The target is the uncharacterized protein AF_1993 from Archaeoglobus fulgidus.

Target sequence: NYYYEANYDKELVAYDEGVFNDRVHFTSELLGPGTYRIIAGGTGIVEDIEIIDRSGNVVAKHEDTTNLLYGSSNSFVVRVNYAPPNPGEEYEATIEIYRYVEK

Starting minibinder: SKVRITIKIEADSPEEAKKLLEEILKFALELARKLGIRVRYRIKIEDGTIEIEIFVEAEDPEVAREFAKKIEQLAREIADQMGVKVEITIEVE

Here is the predicted structure of the unmutated complex.
Amino acid sequence: NYYYEANYDKELVAYDEGVFNDRVHFTSELLGPGTYRIIAGGTGIVEDIEIIDRSGNVVAKHEDTTNLLYGSSNSFVVRVNYAPPNPGEEYEATIEIYRYVEK
Amino acid sequence: SKVRITIKIEADSPEEAKKLLEEILKFALELARKLGIRVRYRIKIEDGTIEIEIFVEAEDPEVAREFAKKIEQLAREIADQMGVKVEITIEVE
């Protein structure tokens, strides 16, 4: 992302990957306030990227992208939901979360 | 009270769009801190355009409305000074 990366360093704060054959999710640790890039990938279906507040409430659900640029003035958790492309089919699921920090 | 502020920035250059985005976000976060309210935002970046959606939730509806109005005023003022086109929508939920 050119606009945002020109003035900011990007710090990887979460990474995970795995091979699955059923529905799974990845849930981040509690992330502090800031601007984040959340990239969900692999060979399966990324159903959504959910934003969960400190109290456990889902406050946003993004079904329209697998590369989300999102921020908050408060702490939050990211949860990404995955599904196999076909029932029982093996697939890879990945998650990368970067925090943008001012240079 | 929940308010959504959508600002679509259409600029001649990526640098202009980014500058306006950064001014808006910096002001929004500082104002939110002063008012004791929580904000969340989503940024969408395409060639030549940036869209920011700012979501605010405040117990007092007047605080949420005033926040939105001040963000709109700032965005329009800076956009005018820069010669950058903006489209701003404020939705109360």

All structures and binding effects here are computed, and it would take experiments to confirm them.

## Round 1

Is the variant with binder swaps L21V and V39S predicted to bind better than the starting design?

Result: No, predicted far worse. Originally, L21 in the binder's first helix rests against target Y4, while V39 in its second strand forms backbone hydrogen bonds with target S73. The variant cannot be placed reliably on the target. Both swaps remove nonpolar bulk and may undermine the fold supporting these contacts. The starting sequence remains the working design.

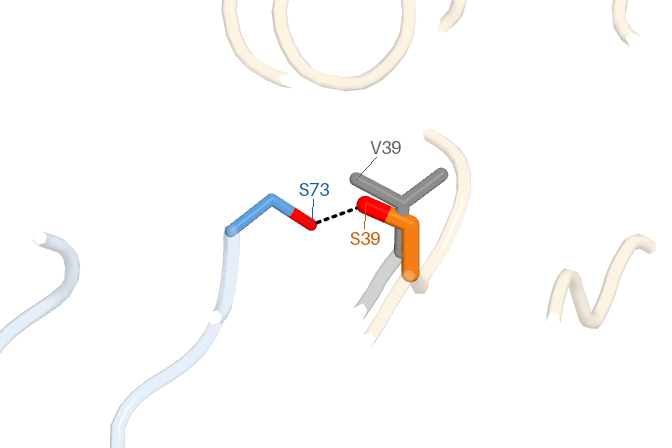
Binder swap V39S beside target S73, with the old side chain gray, the new one orange and target residues blue. The close-ups each come from a single predicted structure, whose polar contacts are dashed; the text goes by what most predictions agree on, which may be fewer bonds.

## Round 2

Do L21F and R38T hurt or help binding?

Result: They help, by prediction, and both enter the working design. F21 lies against target Y4, as leucine did. On the second strand, T38 hydrogen-bonds to target N74, which arginine only leaned on. That bond and threonine's preference for strands could explain the gain, though neither swap is tested alone.

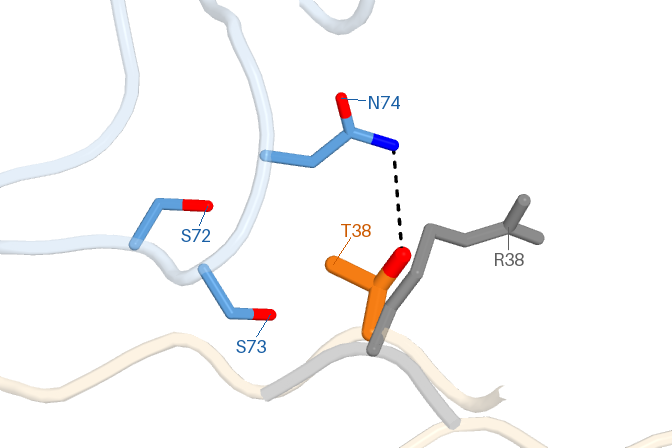
Binder swap R38T with target S72, S73 and N74.

## Round 3

Is the F21M variant a stronger binder?

Result: Yes, predicted slightly stronger, so M21 is kept. Both side chains contact target Y4. Flexible methionine may settle against the tyrosine ring a little more easily than rigid phenylalanine.

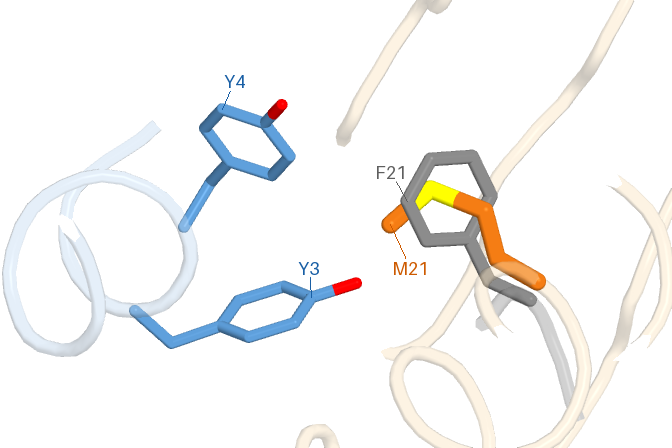
Binder swap F21M with target Y3 and Y4.

## Round 4

Do M21L and E53R make the binder–target association less stable?

Result: No, predicted stability is about the same. L21 only grazes target Y4, and position 53, on the third strand, has no lasting target contact with either charge. Binder E22 gains contact with target Y8 and V39 a backbone hydrogen bond to target S72, while binder I50 loses target Y3. These shifts may cancel out. Neither swap is kept.

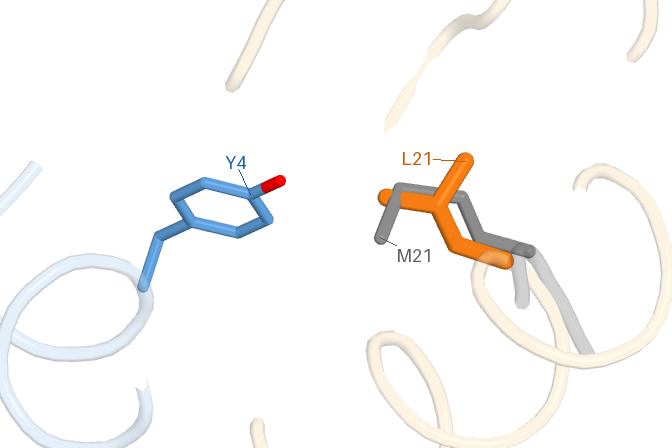
Binder swap M21L with target Y4.

## Round 5

Is M21L paired with E57I harmful or helpful?

Result: Neither, the prediction suggests. Leucine again makes less contact with target Y4 than methionine does, and third-strand position 57 does not steadily engage the target as glutamate or isoleucine. The working design stands.

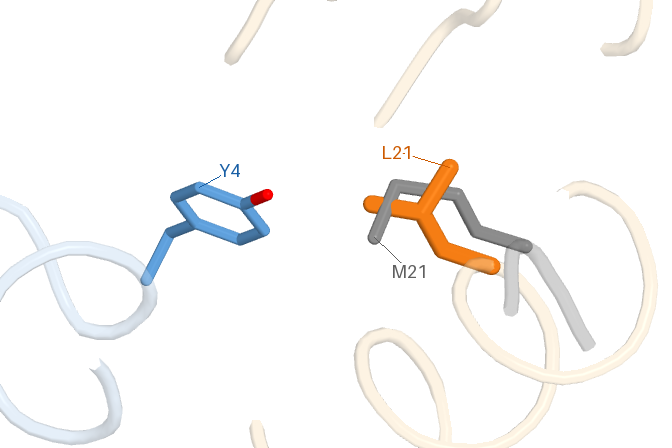
Binder swap M21L beside target Y4.

## Round 6

What is the verdict on M21L with I37Y?

Result: Slightly detrimental to predicted binding, so both are dropped. Position 21 loses its hold on target Y4, and binder I45 loses contact with target Y3. Loop residue 37 merely brushes target S73 before and after, so the larger ring seems to offer nothing in compensation.

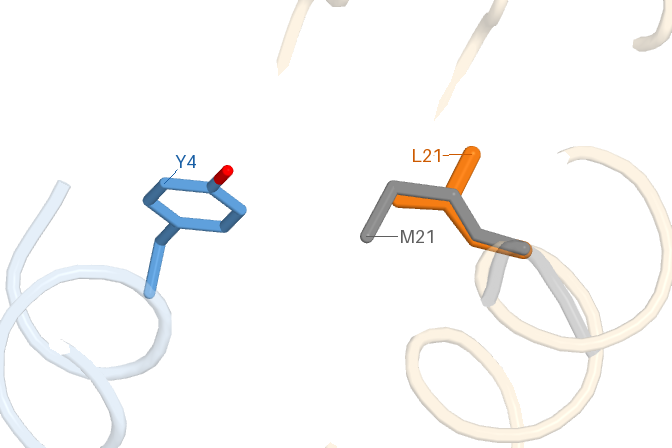
Target Y4 and the binder's M21L swap.

## Round 7

Is the variant with E15L and M21L predicted to be the better binder?

Result: Yes, predicted slightly better, and both swaps carry forward. This time L21 maintains the contact with target Y4, and binder K18 joins it there. Position 15 has no steady target contact in either form, so any contribution from it is probably indirect, perhaps through how the first helix sits.

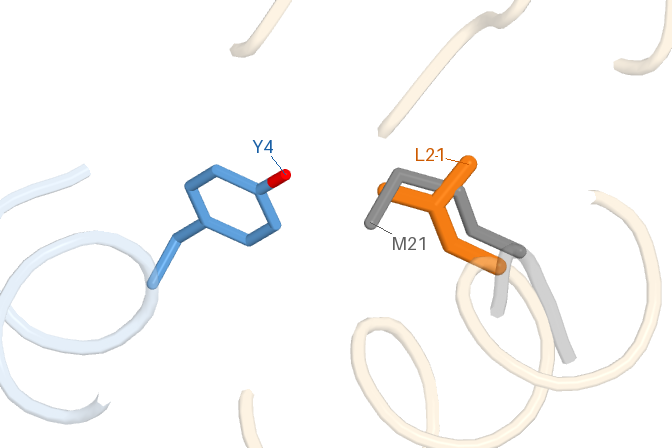
The binder's M21L swap next to target Y4.

## Round 8

Do L25H and R40V hurt or help binding?

Result: They hurt predicted binding greatly, and neither is kept. In the working design, helix residue L25 skims target T35, and strand residue R40 lies across target V59 and Y70. The variant yields no trustworthy bound arrangement. Polar histidine may disturb the helix's packing, or valine may be too short to replace arginine's reach.

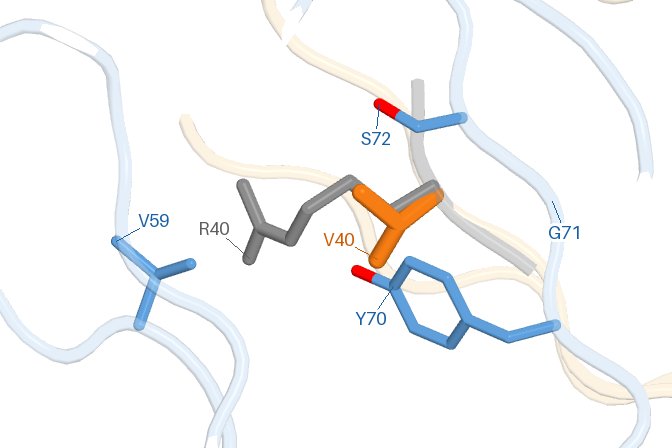
Binder swap R40V with target V59, Y70, G71 and S72.

## Round 9

Is the variant with L15E, D47N and T49K a stronger binder?

Result: No, it is predicted to be much weaker and is set aside. None of these positions, in the first helix, a loop and the third strand respectively, holds a target contact before or after. Binder K18 loses its contact with target Y4, but the contacts do not account for so large a drop.

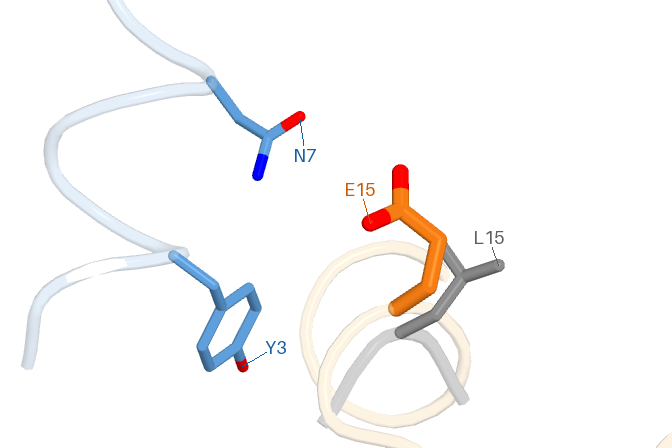
Binder swap L15E with target Y3 and N7.

## Round 10

Does P14M make the association less stable?

Result: No, computed stability is about the same, and P14 stays. In the first helix, proline sits against target Y3, whereas methionine reaches target N1. Binder K18 gains a hydrogen bond to the backbone of target Y4, and both K18 and E22 meet target Y8, but binder I45 loses target N1. The contacts rearrange without evident benefit.

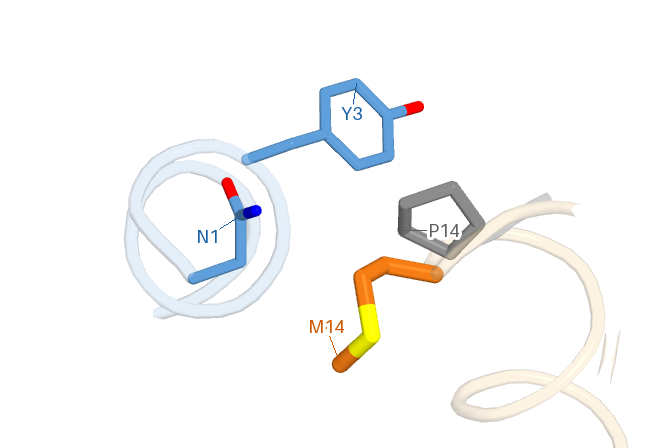
Binder swap P14M with target N1 and Y3.

## Round 11

Is L15E together with L29W harmful or helpful?

Result: Slightly helpful in the prediction, and both are adopted. On the first helix, L29 touches only target S73, while tryptophan spreads over target P33, G34, S72 and S73. Its broad ring may more than repay the contact that binder Y41 loses with target S72. Position 15 still has no steady partner.

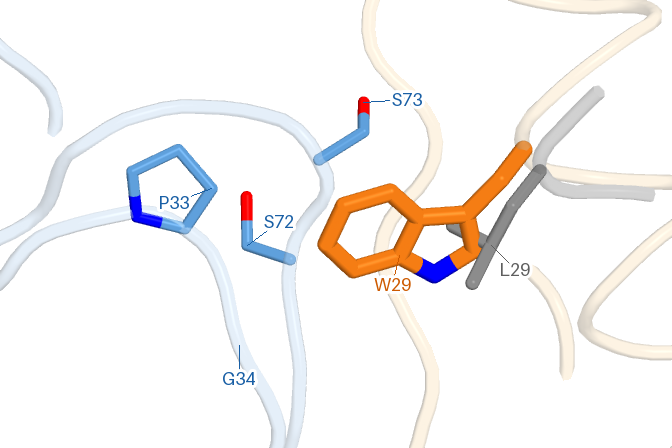
Binder swap L29W with target P33, G34, S72 and S73.

## Round 12

What is the verdict on W29L with R40L?

Result: Detrimental to predicted binding, so the working design is unchanged. Position 29 shrinks back to touching target S73 alone. L40 retains target V59 and Y70 and adds S72, while binder Y41 gains contacts with target G34 and S72, and binder R42 with target Y70. Losing tryptophan's coverage or arginine's long, charged side chain may outweigh these additions.

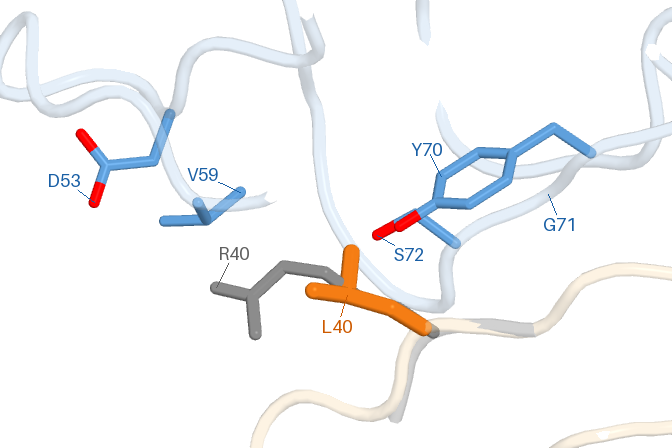
Binder swap R40L with target D53, V59, Y70, G71 and S72.

## Round 13

Is the variant with K18M and W29L predicted to be the better binder?

Result: Yes, predicted slightly better, and both swaps are kept. K18 touches target N7, whereas M18 lies against target Y3 and Y4, whose rings plausibly suit an uncharged side chain. L29 gives up tryptophan's wider footprint, and binder Y41 regains target S72. Since W29L is tolerated here, R40L becomes the likelier cause of the decline in round 12.

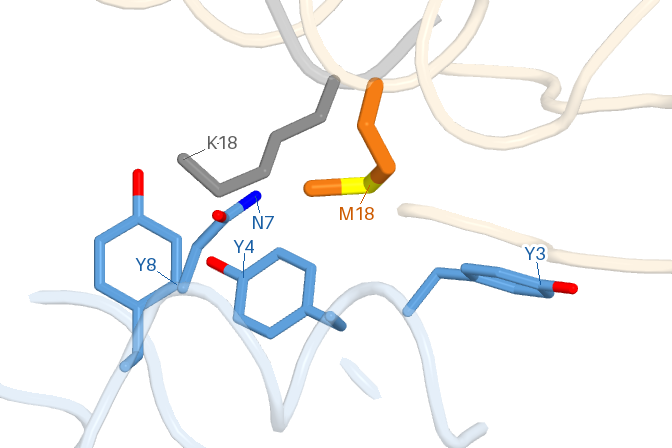
Binder swap K18M with target Y3, Y4, N7 and Y8.

## Round 14

Do T6V and M18F hurt or help binding?

Result: Neither, as modelled, and they are not retained. F18 keeps target Y3 and Y4 and extends to N7 and Y8, and binder P14, G48 and I50 gain contacts with target Y2 or Y3. However, binder T38 loses its hydrogen bond to target N74, possibly offsetting the gains. First-strand position 6 makes no lasting target contact either way.

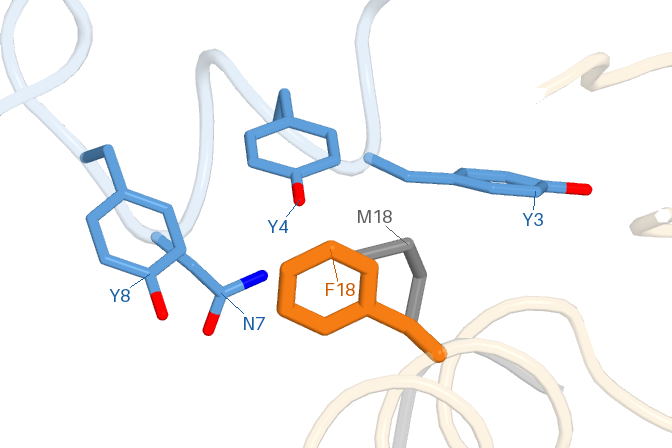
Binder swap M18F with target Y3, Y4, N7 and Y8.

## Round 15

Is the variant with M18K and E22R a stronger binder?

Result: No, it is predicted to be far weaker and is discarded. K18 touches target Y3 and hydrogen-bonds to N7, but lacks methionine's contact with Y4. One helical turn along, E22 hydrogen-bonds to target N7 and Y8, whereas R22 only brushes them and target E102. Earlier working designs tolerated K18, so losing the glutamate's bonds is probably the larger cost.

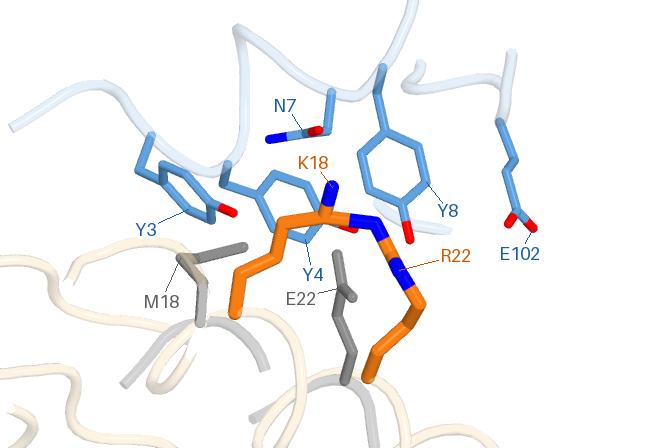
Binder swaps M18K and E22R with target Y3, Y4, N7, Y8 and E102.

## Round 16

Do M18L, K19R and K26R make the association less stable?

Result: No, expected stability is about the same, and the working design stays. L18 covers target Y3 and Y4 as methionine does and also touches N7, suggesting that another nonpolar side chain can serve. Helix positions 19 and 26 keep their positive charge and still lack steady target contacts.

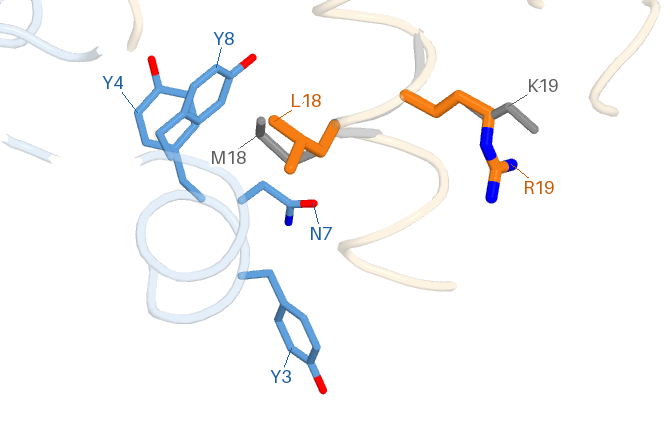
Binder swaps M18L and K19R with target Y3, Y4, N7 and Y8.

## What the target wants

The best design overall comes from round 13: SKVRITIKIEADSPEEAMKLLEEILKFALELARKLGITVRYRIKIEDGTIEIEIFVEAEDPEVAREFAKKIEQLAREIADQMGVKVEITIEVE

It is predicted to bind far better than the start, with a confidently modelled interface. Positions 15, 21 and 29 have returned to their original residues, leaving only K18M and R38T.

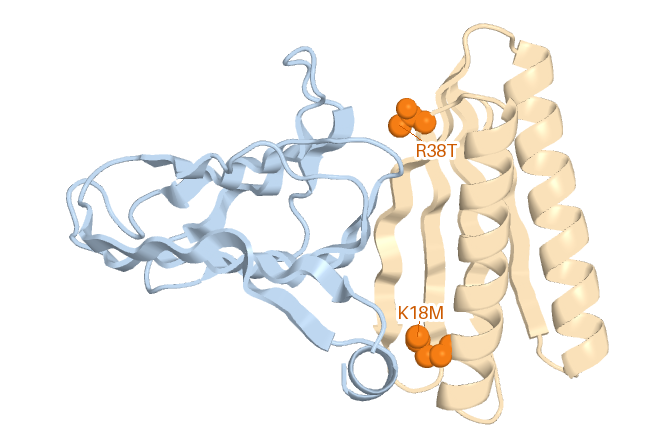
The final complex, with the target pale blue, the binder pale orange and side chains that differ from the start as orange spheres.

The predictions favor a binder strand that pairs its backbone with the target's, joining binder V39, Y41 and I43 to target S73, G71 and L69. Along it, they favor a small hydrogen-bonding residue at 38 for target N74 and a long arginine at 40 over target V59 and Y70. Binder Y41 hydrogen-bonds to target T35, and binder R42 bonds to target H62 and forms a salt bridge with D64, though neither binder position is varied.

On the first helix, they favor nonpolar side chains at 18 and 21 near target Y3 and Y4, and glutamate at 22 to accept hydrogen bonds from target N7 and Y8. Position 29 accommodates leucine or tryptophan.

The swaps to avoid, each seen only in combination, are arginine at 22, valine or leucine at 40, histidine at 25, L21V with V39S, and the trio of L15E, D47N and T49K. Extra contacts alone do not reliably improve predicted binding.